# Substitutions at the interface of a nanobody with an MmcQ/YjbR family protein

Target, an MmcQ/YjbR family DNA-binding protein from Bacilli: MITRDELIESITEIFNSQPEYPFKKFPTYAVFRHKRNKKWFAIITDVAKEKIGLSGKEKIDIIGIKLNSDLIALLLTKEGYFPAYHMNKEHWVSISLEAVTKKELLQWVEESYLLTK

Starting nanobody (VHH): DVQLVESGGGLVQAGGSLGLSCAASGTTSDKHSMGWYRQAPGKQREMVATSLVSGLAVYADSAKGRFTISRDNAKNTVYLQMNSLKPEDTAVYYCNYLENLPDGREVNYWGQGTQVTVSS

Computed backbone of the complex, before any changes:
Amino acid sequence: MITRDELIESITEIFNSQPEYPFKKFPTYAVFRHKRNKKWFAIITDVAKEKIGLSGKEKIDIIGIKLNSDLIALLLTKEGYFPAYHMNKEHWVSISLEAVTKKELLQWVEESYLLTK
Amino acid sequence: DVQLVESGGGLVQAGGSLGLSCAASGTTSDKHSMGWYRQAPGKQREMVATSLVSGLAVYADSAKGRFTISRDNAKNTVYLQMNSLKPEDTAVYYCNYLENLPDGREVNYWGQGTQVTVSS
């Protein structure tokens, strides 16, 4: 299991992309974008469990990534994957940081990075 | 132009195993995903397993724990090992090759399909 800060550090190093914090009302929401074309490939936020169909009211960290629609449809049948939060639901999926391994999270980020390059 | 050739289908008893393979030719990119879909008579085509560029393998719940997807990049070939087969796995299995073009478009290539029949 990876923490939010560890994930931000890993994405920064692996993809040579500095996190941006463009939301004044949500200063911890981190956005990663390509230098060349400025497209977003990852966004790290949080959401209350009840808003994504989980038990409880505490907030959990999630990462949004862009993927193919068929793959998103399949992932939404699995634990730890949710409809996109604040992003287009046909092209983005949200992943719980606590539900998948660090290796898997970084592989998902790589998929999004390659799709958006 | 990408071309896909599936092999390995056939008739097997319930509980048995089959290995499918799909060789891709005409490819120019290492950055693609390959996978397997299937379609049973009267049903919609469904994703069974996919091997992503990052090395992730993703499985439909119906395949979880029984099927294993793998790749040999040197041969541009993807494999699906199917164990503990059930009559419900009877379908035509199609190889899929997905390439993302520089302009952001996705291009899918499909094989001709190979029949898998599981008898009880």

The site centred on two helical segments of the target, where L71, L74 and W108 formed a hydrophobic patch flanked by acidic D70 and E111. The binder's CDR2 covered this patch with L52, L56 and V58, while V53 and S54 hydrogen-bonded to target E111. Framework Y37 and D61 paired with target D70 and K78, respectively, and CDR3 reached target N68 and L115.

All structures and effects reported here were computed by structure prediction, and none was measured. Residues are numbered sequentially along each chain, not by an antibody scheme. Each mutant was built on and compared with the incumbent, the best design up to that point.

## CDR2 and the target helices

Carrying L52M+S54T, the binder formed a weaker predicted interaction than the starting design. M52 kept the leucine's contacts with target L71 and E111 but lost W108. T54 retained the hydrogen bonds to target E111, although the bond to the Q107 backbone disappeared. Either change may have loosened the fit of CDR2.

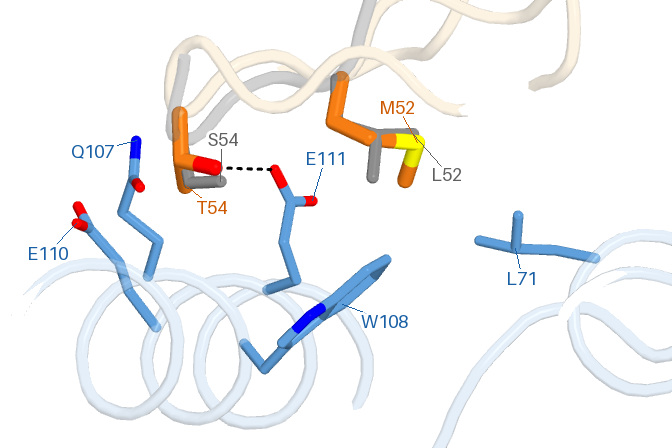
L52M+S54T beside target L71, Q107, W108 and E111, with old side chains in gray, new ones in orange and target residues in blue. Here and below, any dashes link polar atoms that lie close in one sampled model; the text goes by what most predictions agree on, which may be fewer bonds.

With L52N+L56T+L98Q, predicted affinity fell sharply. The binder could not be placed reliably, so its new contacts were unknown. L52 and L56 had both rested on target W108, and L98 had grazed target N68. Exchanging three leucines for polar residues plausibly removed too much hydrophobic surface.

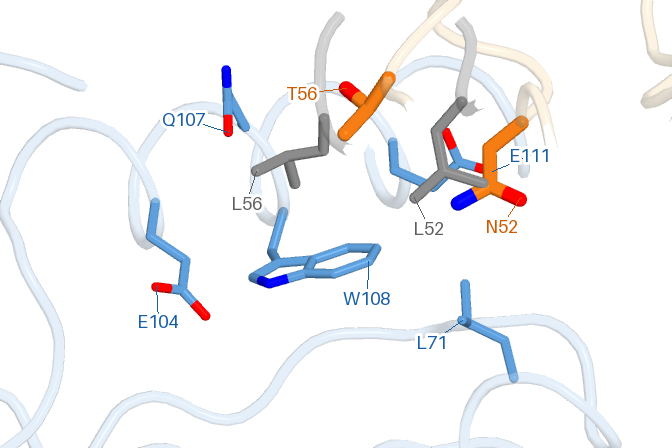
L52N and L56T with target L71, E104, Q107, W108 and E111.

With V53N+L56Y+E106Q, modelled binding weakened greatly. N53 and Q106 added hydrogen bonds to target E111 and N68, respectively. However, Y56 lacked the leucine's contact with target E104, and binder S54 lost its hold on target Q107. New hydrogen bonds may bring little when the same groups could bond to water instead.

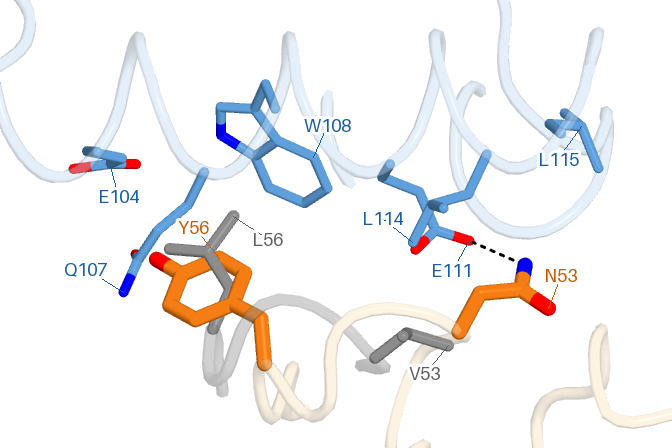
V53N and L56Y near target Q107, W108, E111 and L114.

Carrying L52F+L56I+N100T, the binder was predicted to interact more weakly than the incumbent. F52 extended its packing to target L67, T100 gained a hydrogen bond to target N68, and I56 lost target E104. Framework Y37 and M47 lost their contacts with target D70, suggesting that the gains came with an unfavorable shift of the binder.

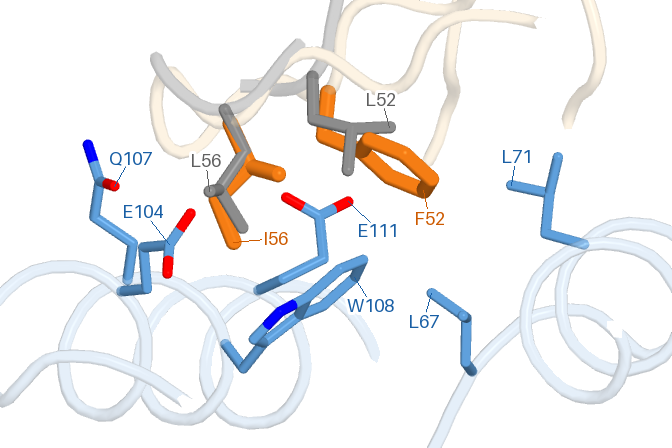
L52F and L56I among target L67, L71, Q107, W108 and E111.

With S54D+Y59M+E106S, computed affinity dropped steeply, and no dependable pose emerged. S54 had hydrogen-bonded to target E111 and lain against E110, so an aspartate there would probably be repelled. The other substitutions may also have mattered, since the Y59 backbone had bonded to target K78 and E106 had touched target N68.

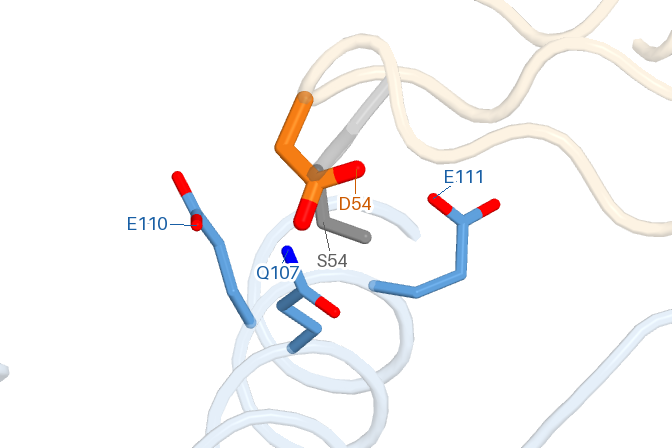
S54D with target Q107, E110 and E111.

With S54Y+L56F, predicted binding weakened severely, and the geometry of the complex became uncertain. L56 had rested on target E104, Q107 and W108, while S54 had fitted against target Q107, E110 and E111. A tyrosine ring was probably too large for the space the serine had occupied.

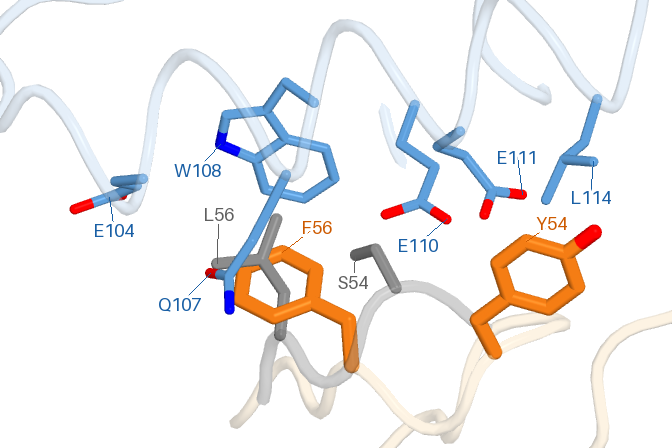
S54Y+L56F near target Q107, W108, E110 and E111.

Carrying V53K+G55H+N100H, the binder made a weaker modelled interaction than the incumbent. K53 kept the backbone bond to target E111 but formed no salt bridge, and H100 stayed on target L115. H55 lost the glycine's light contact with target Q107. Binder S54 loosened from Q107 too, and V58 left target L74, consistent with a displaced CDR2.

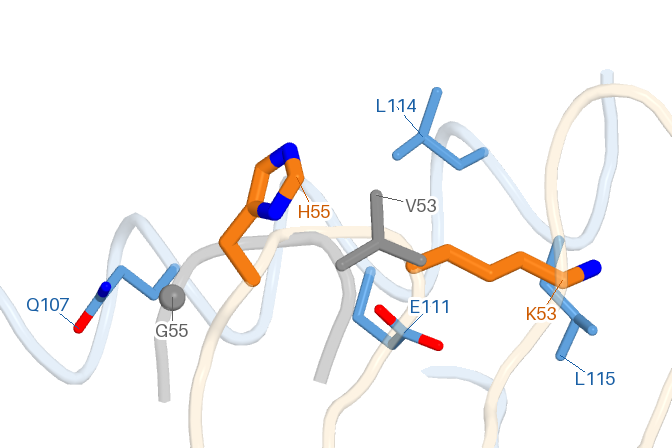
V53K and G55H with target Q107, E111, L114 and L115.

With L56Q+N100I, predicted affinity stayed about where it was, and the incumbent was retained. Q56 touched only target Q107, giving up E104 and W108, while I100 remained on target L115. Binder S54 lost its hydrogen bonds to target Q107, but K31 gained one to the backbone of target K117. Gains and losses may have cancelled.

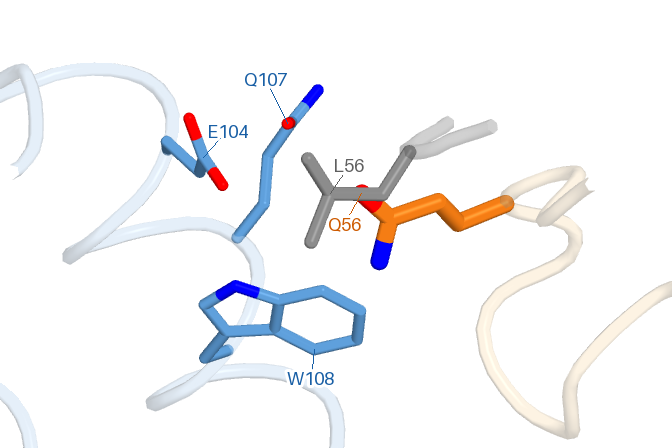
L56Q beside target E104, Q107 and W108.

With L52R+S54T, computed binding held roughly steady, and neither substitution was kept. R52 lost target W108 but still lay against L71 and formed a salt bridge with E111, while binder V53 lost its backbone bond to that glutamate. This mutant differed from the weaker L52M+S54T only at position 52, so arginine outperformed methionine in this context, probably through the charge pair.

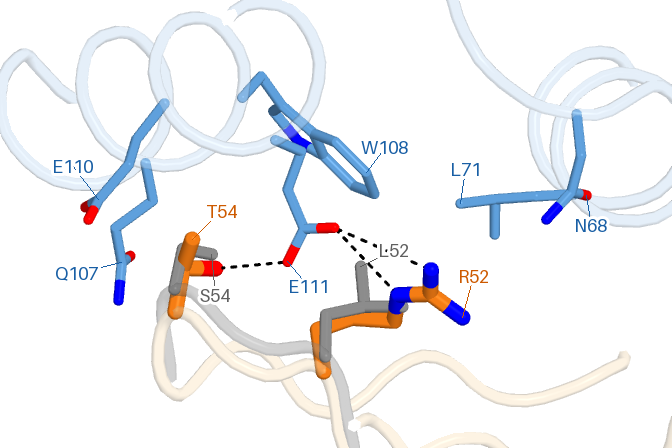
L52R+S54T among target L71, Q107, W108 and E111.

Carrying L52F+G55A, the binder formed a far weaker predicted interaction than the incumbent. F52 missed target W108, and A55 made no lasting contact where glycine had brushed target Q107. Binder E106 came close to the like charge of target D70, which Y37 and M47 released. Both F52 mutants lost these framework contacts, hinting that the ring changed how the binder sat.

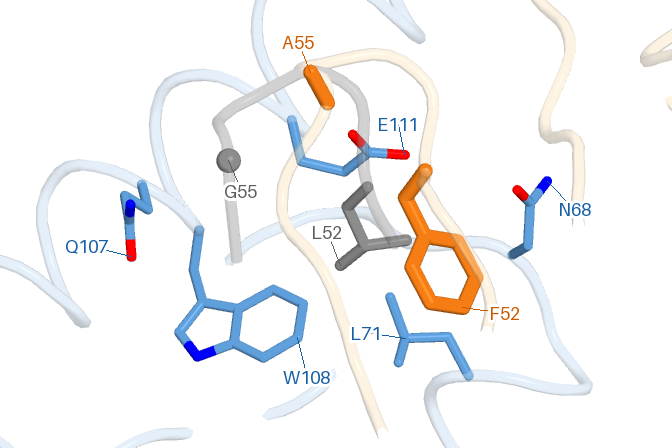
L52F+G55A with target L71, Q107, W108 and E111.

With L52D+V53K+Y59Q, modelled affinity fell markedly, and the binder had no reliable placement. Aspartate would put a negative charge where leucine had met target L71, W108 and E111, a likely mismatch for both the hydrophobic and the acidic neighbours. Its effect could not be separated from those of the other substitutions.

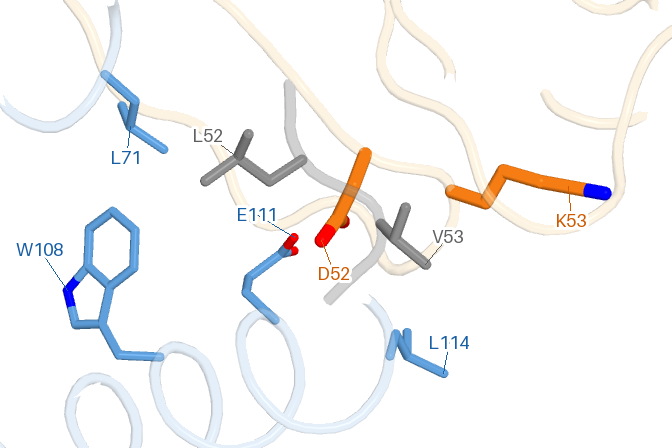
L52D and V53K, superposed on the incumbent's pose, with target L71, W108, E111 and L114.

With V53R+L98Y, predicted binding weakened. R53 preserved the valine's backbone bond to target E111 and its packing against L114, and added a salt bridge to E111. Y98 only skimmed the target, as leucine had. These contacts did not explain the decline.

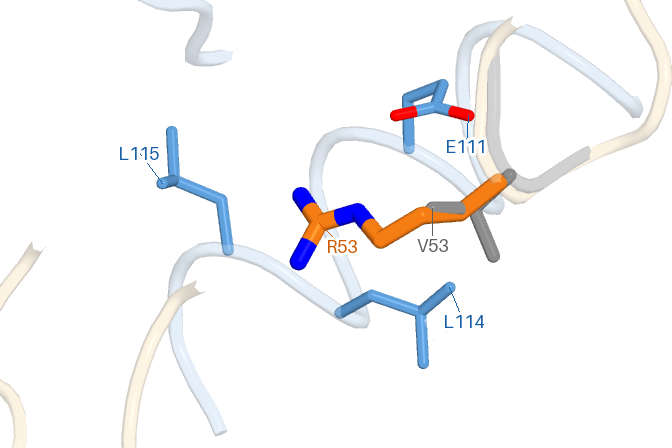
V53R beside target E111, L114 and L115.

## The CDR2 turn and its neighbours

Carrying G55P+L56F, the binder formed a stronger predicted interaction and became the new incumbent. P55 grazed target E110 in place of Q107, and F56 kept target Q107 and W108 but not E104. Binder S54 released target Q107, whereas K31 gained hydrogen bonds to the target backbone at L115 and K117, and Y37 added packing against target D70. Proline may have reshaped the turn, although neither substitution was tested alone. The tolerance of F56 here suggested that tyrosine was the main liability in S54Y+L56F.

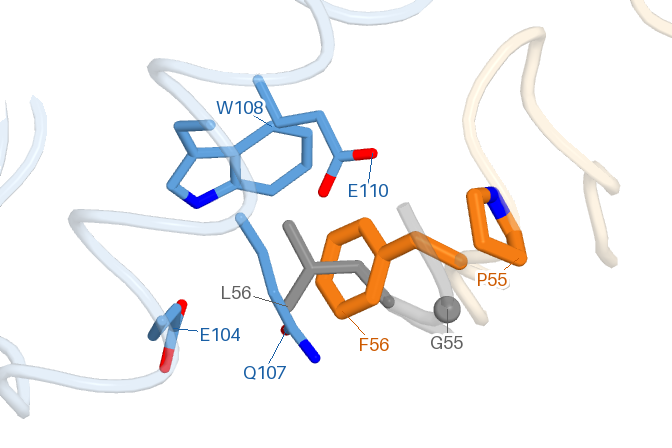
G55P+L56F near target E104, Q107, W108 and E110.

With F56L+A57P+N108H, computed affinity rose, and all three were carried forward alongside P55. The restored L56 met target Q107 and W108 just as phenylalanine had. P57, like alanine, made no persistent contact, and binder H108 newly brushed target D70. Elsewhere, E106 gained target S69 and L52 lost target W108. With so little direct contact added, a change in backbone shape or rigidity was a plausible cause.

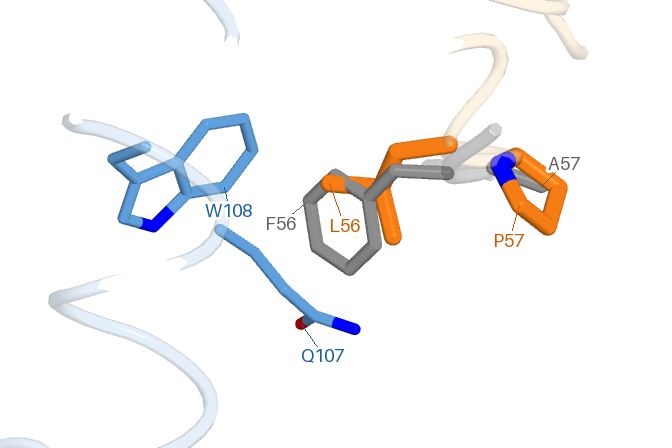
F56L and A57P with target Q107 and W108.

## The CDR loops and the rim of the site

With Y59H+L98E, modelled binding weakened substantially. Y59 had only grazed target L74 in the incumbent, whereas H59 made a backbone hydrogen bond to target K78. E98 replaced the leucine's packing on target N68 with a hydrogen bond, and binder E106 left target S69. The contacts hardly accounted for so large a loss, though an added carboxylate may have been costly at this acidic site.

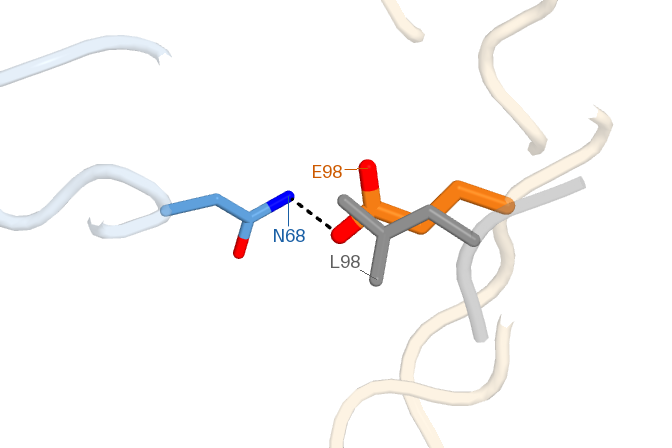
L98E beside target N68.

Carrying K31L+L52I+S54Q, the binder was predicted to interact far more weakly than the incumbent, and its pose was unresolved. K31 had lightly touched target L114 and K117, and L52 had lain on target L71 and E111. Glutamine may have been too long to reproduce the bonds from S54 to target E111, in keeping with the other bulky replacement there.

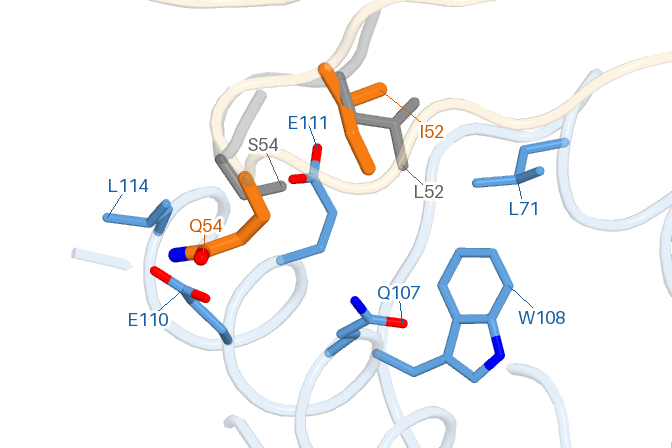
L52I and S54Q, overlaid on the incumbent's pose, with target L71, W108, E110 and E111.

With Y59A+L98Y, predicted affinity fell steeply, again without a trustworthy pose. L98 had rested against target N68, but Y59 had scarcely reached the target. Every mutant that replaced Y59 fared much worse, so the tyrosine may have supported the nanobody's own structure, although it was never changed alone.

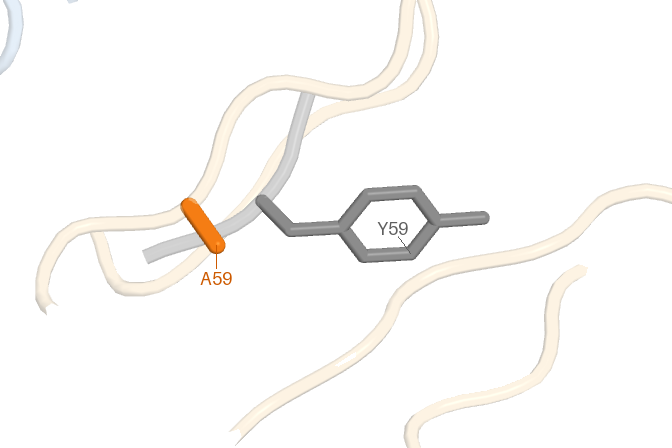
Y59A, with no target residue near enough to be drawn.

With P55G+L101P, computed binding improved, and this mutant became the incumbent. Neither position made steady contact with the target before or after, so direct contacts offered no explanation. P101, next to P102, may have stiffened CDR3 in a useful conformation. The return to glycine showed that P55 was not required in this background.

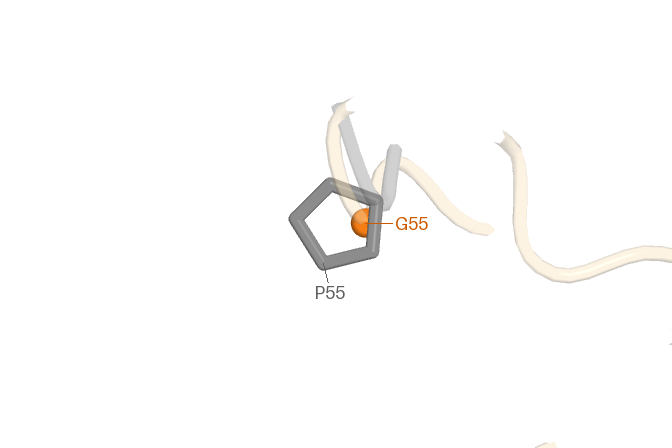
P55G, with no target residue within drawing range.

## The interface as a whole

The best design carried A57P+L101P+N108H relative to the start, positions 55 and 56 having reverted. It was predicted to bind far better than the starting nanobody, and its interface was modelled with confidence.

Final nanobody: DVQLVESGGGLVQAGGSLGLSCAASGTTSDKHSMGWYRQAPGKQREMVATSLVSGLPVYADSAKGRFTISRDNAKNTVYLQMNSLKPEDTAVYYCNYLENPPDGREVHYWGQGTQVTVSS

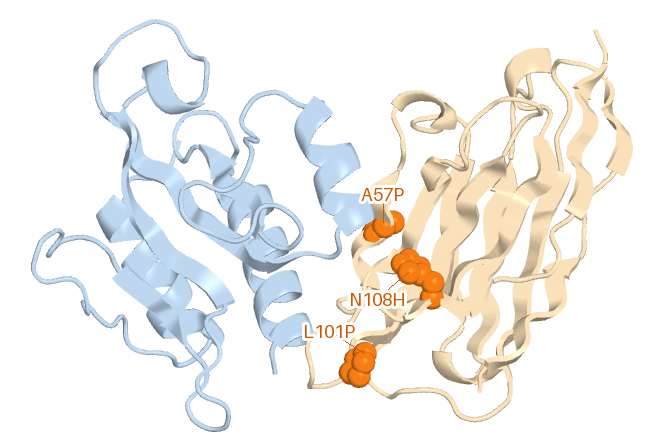
The final complex, with the target in pale blue, the binder in pale orange and side chains that differ from the start as orange spheres.

The predictions favored a binder that kept its CDR2 core: a small hydroxyl residue at 54 to hydrogen-bond with target E111, valine at 53 against target E111 and L114, and aliphatic L52, L56 and V58 over target L71 and W108. Position 56 accepted glutamine or phenylalanine in some combinations, and R52 was tolerated together with T54.

Around this core, framework Y37 and M47 held target D70, D61 formed a salt bridge with target K78, and K31 bonded to the target backbone at L115 and K117. In CDR3, L98, N100 and E106 gathered around target N68, with E106 also bonding to target S69 and the P102 backbone to target K39.

The predictions disfavored mutants with bulky or acidic residues at 54, polar or charged ones at 53, phenylalanine or short polar side chains at 52, or replacements of Y59 or L98, although all of these were tested in combinations. Extra hydrogen bonds or salt bridges did not reliably help. The lasting predicted gains came with the main contact residues intact and with substitutions just beside them, including prolines that may have steadied the backbone.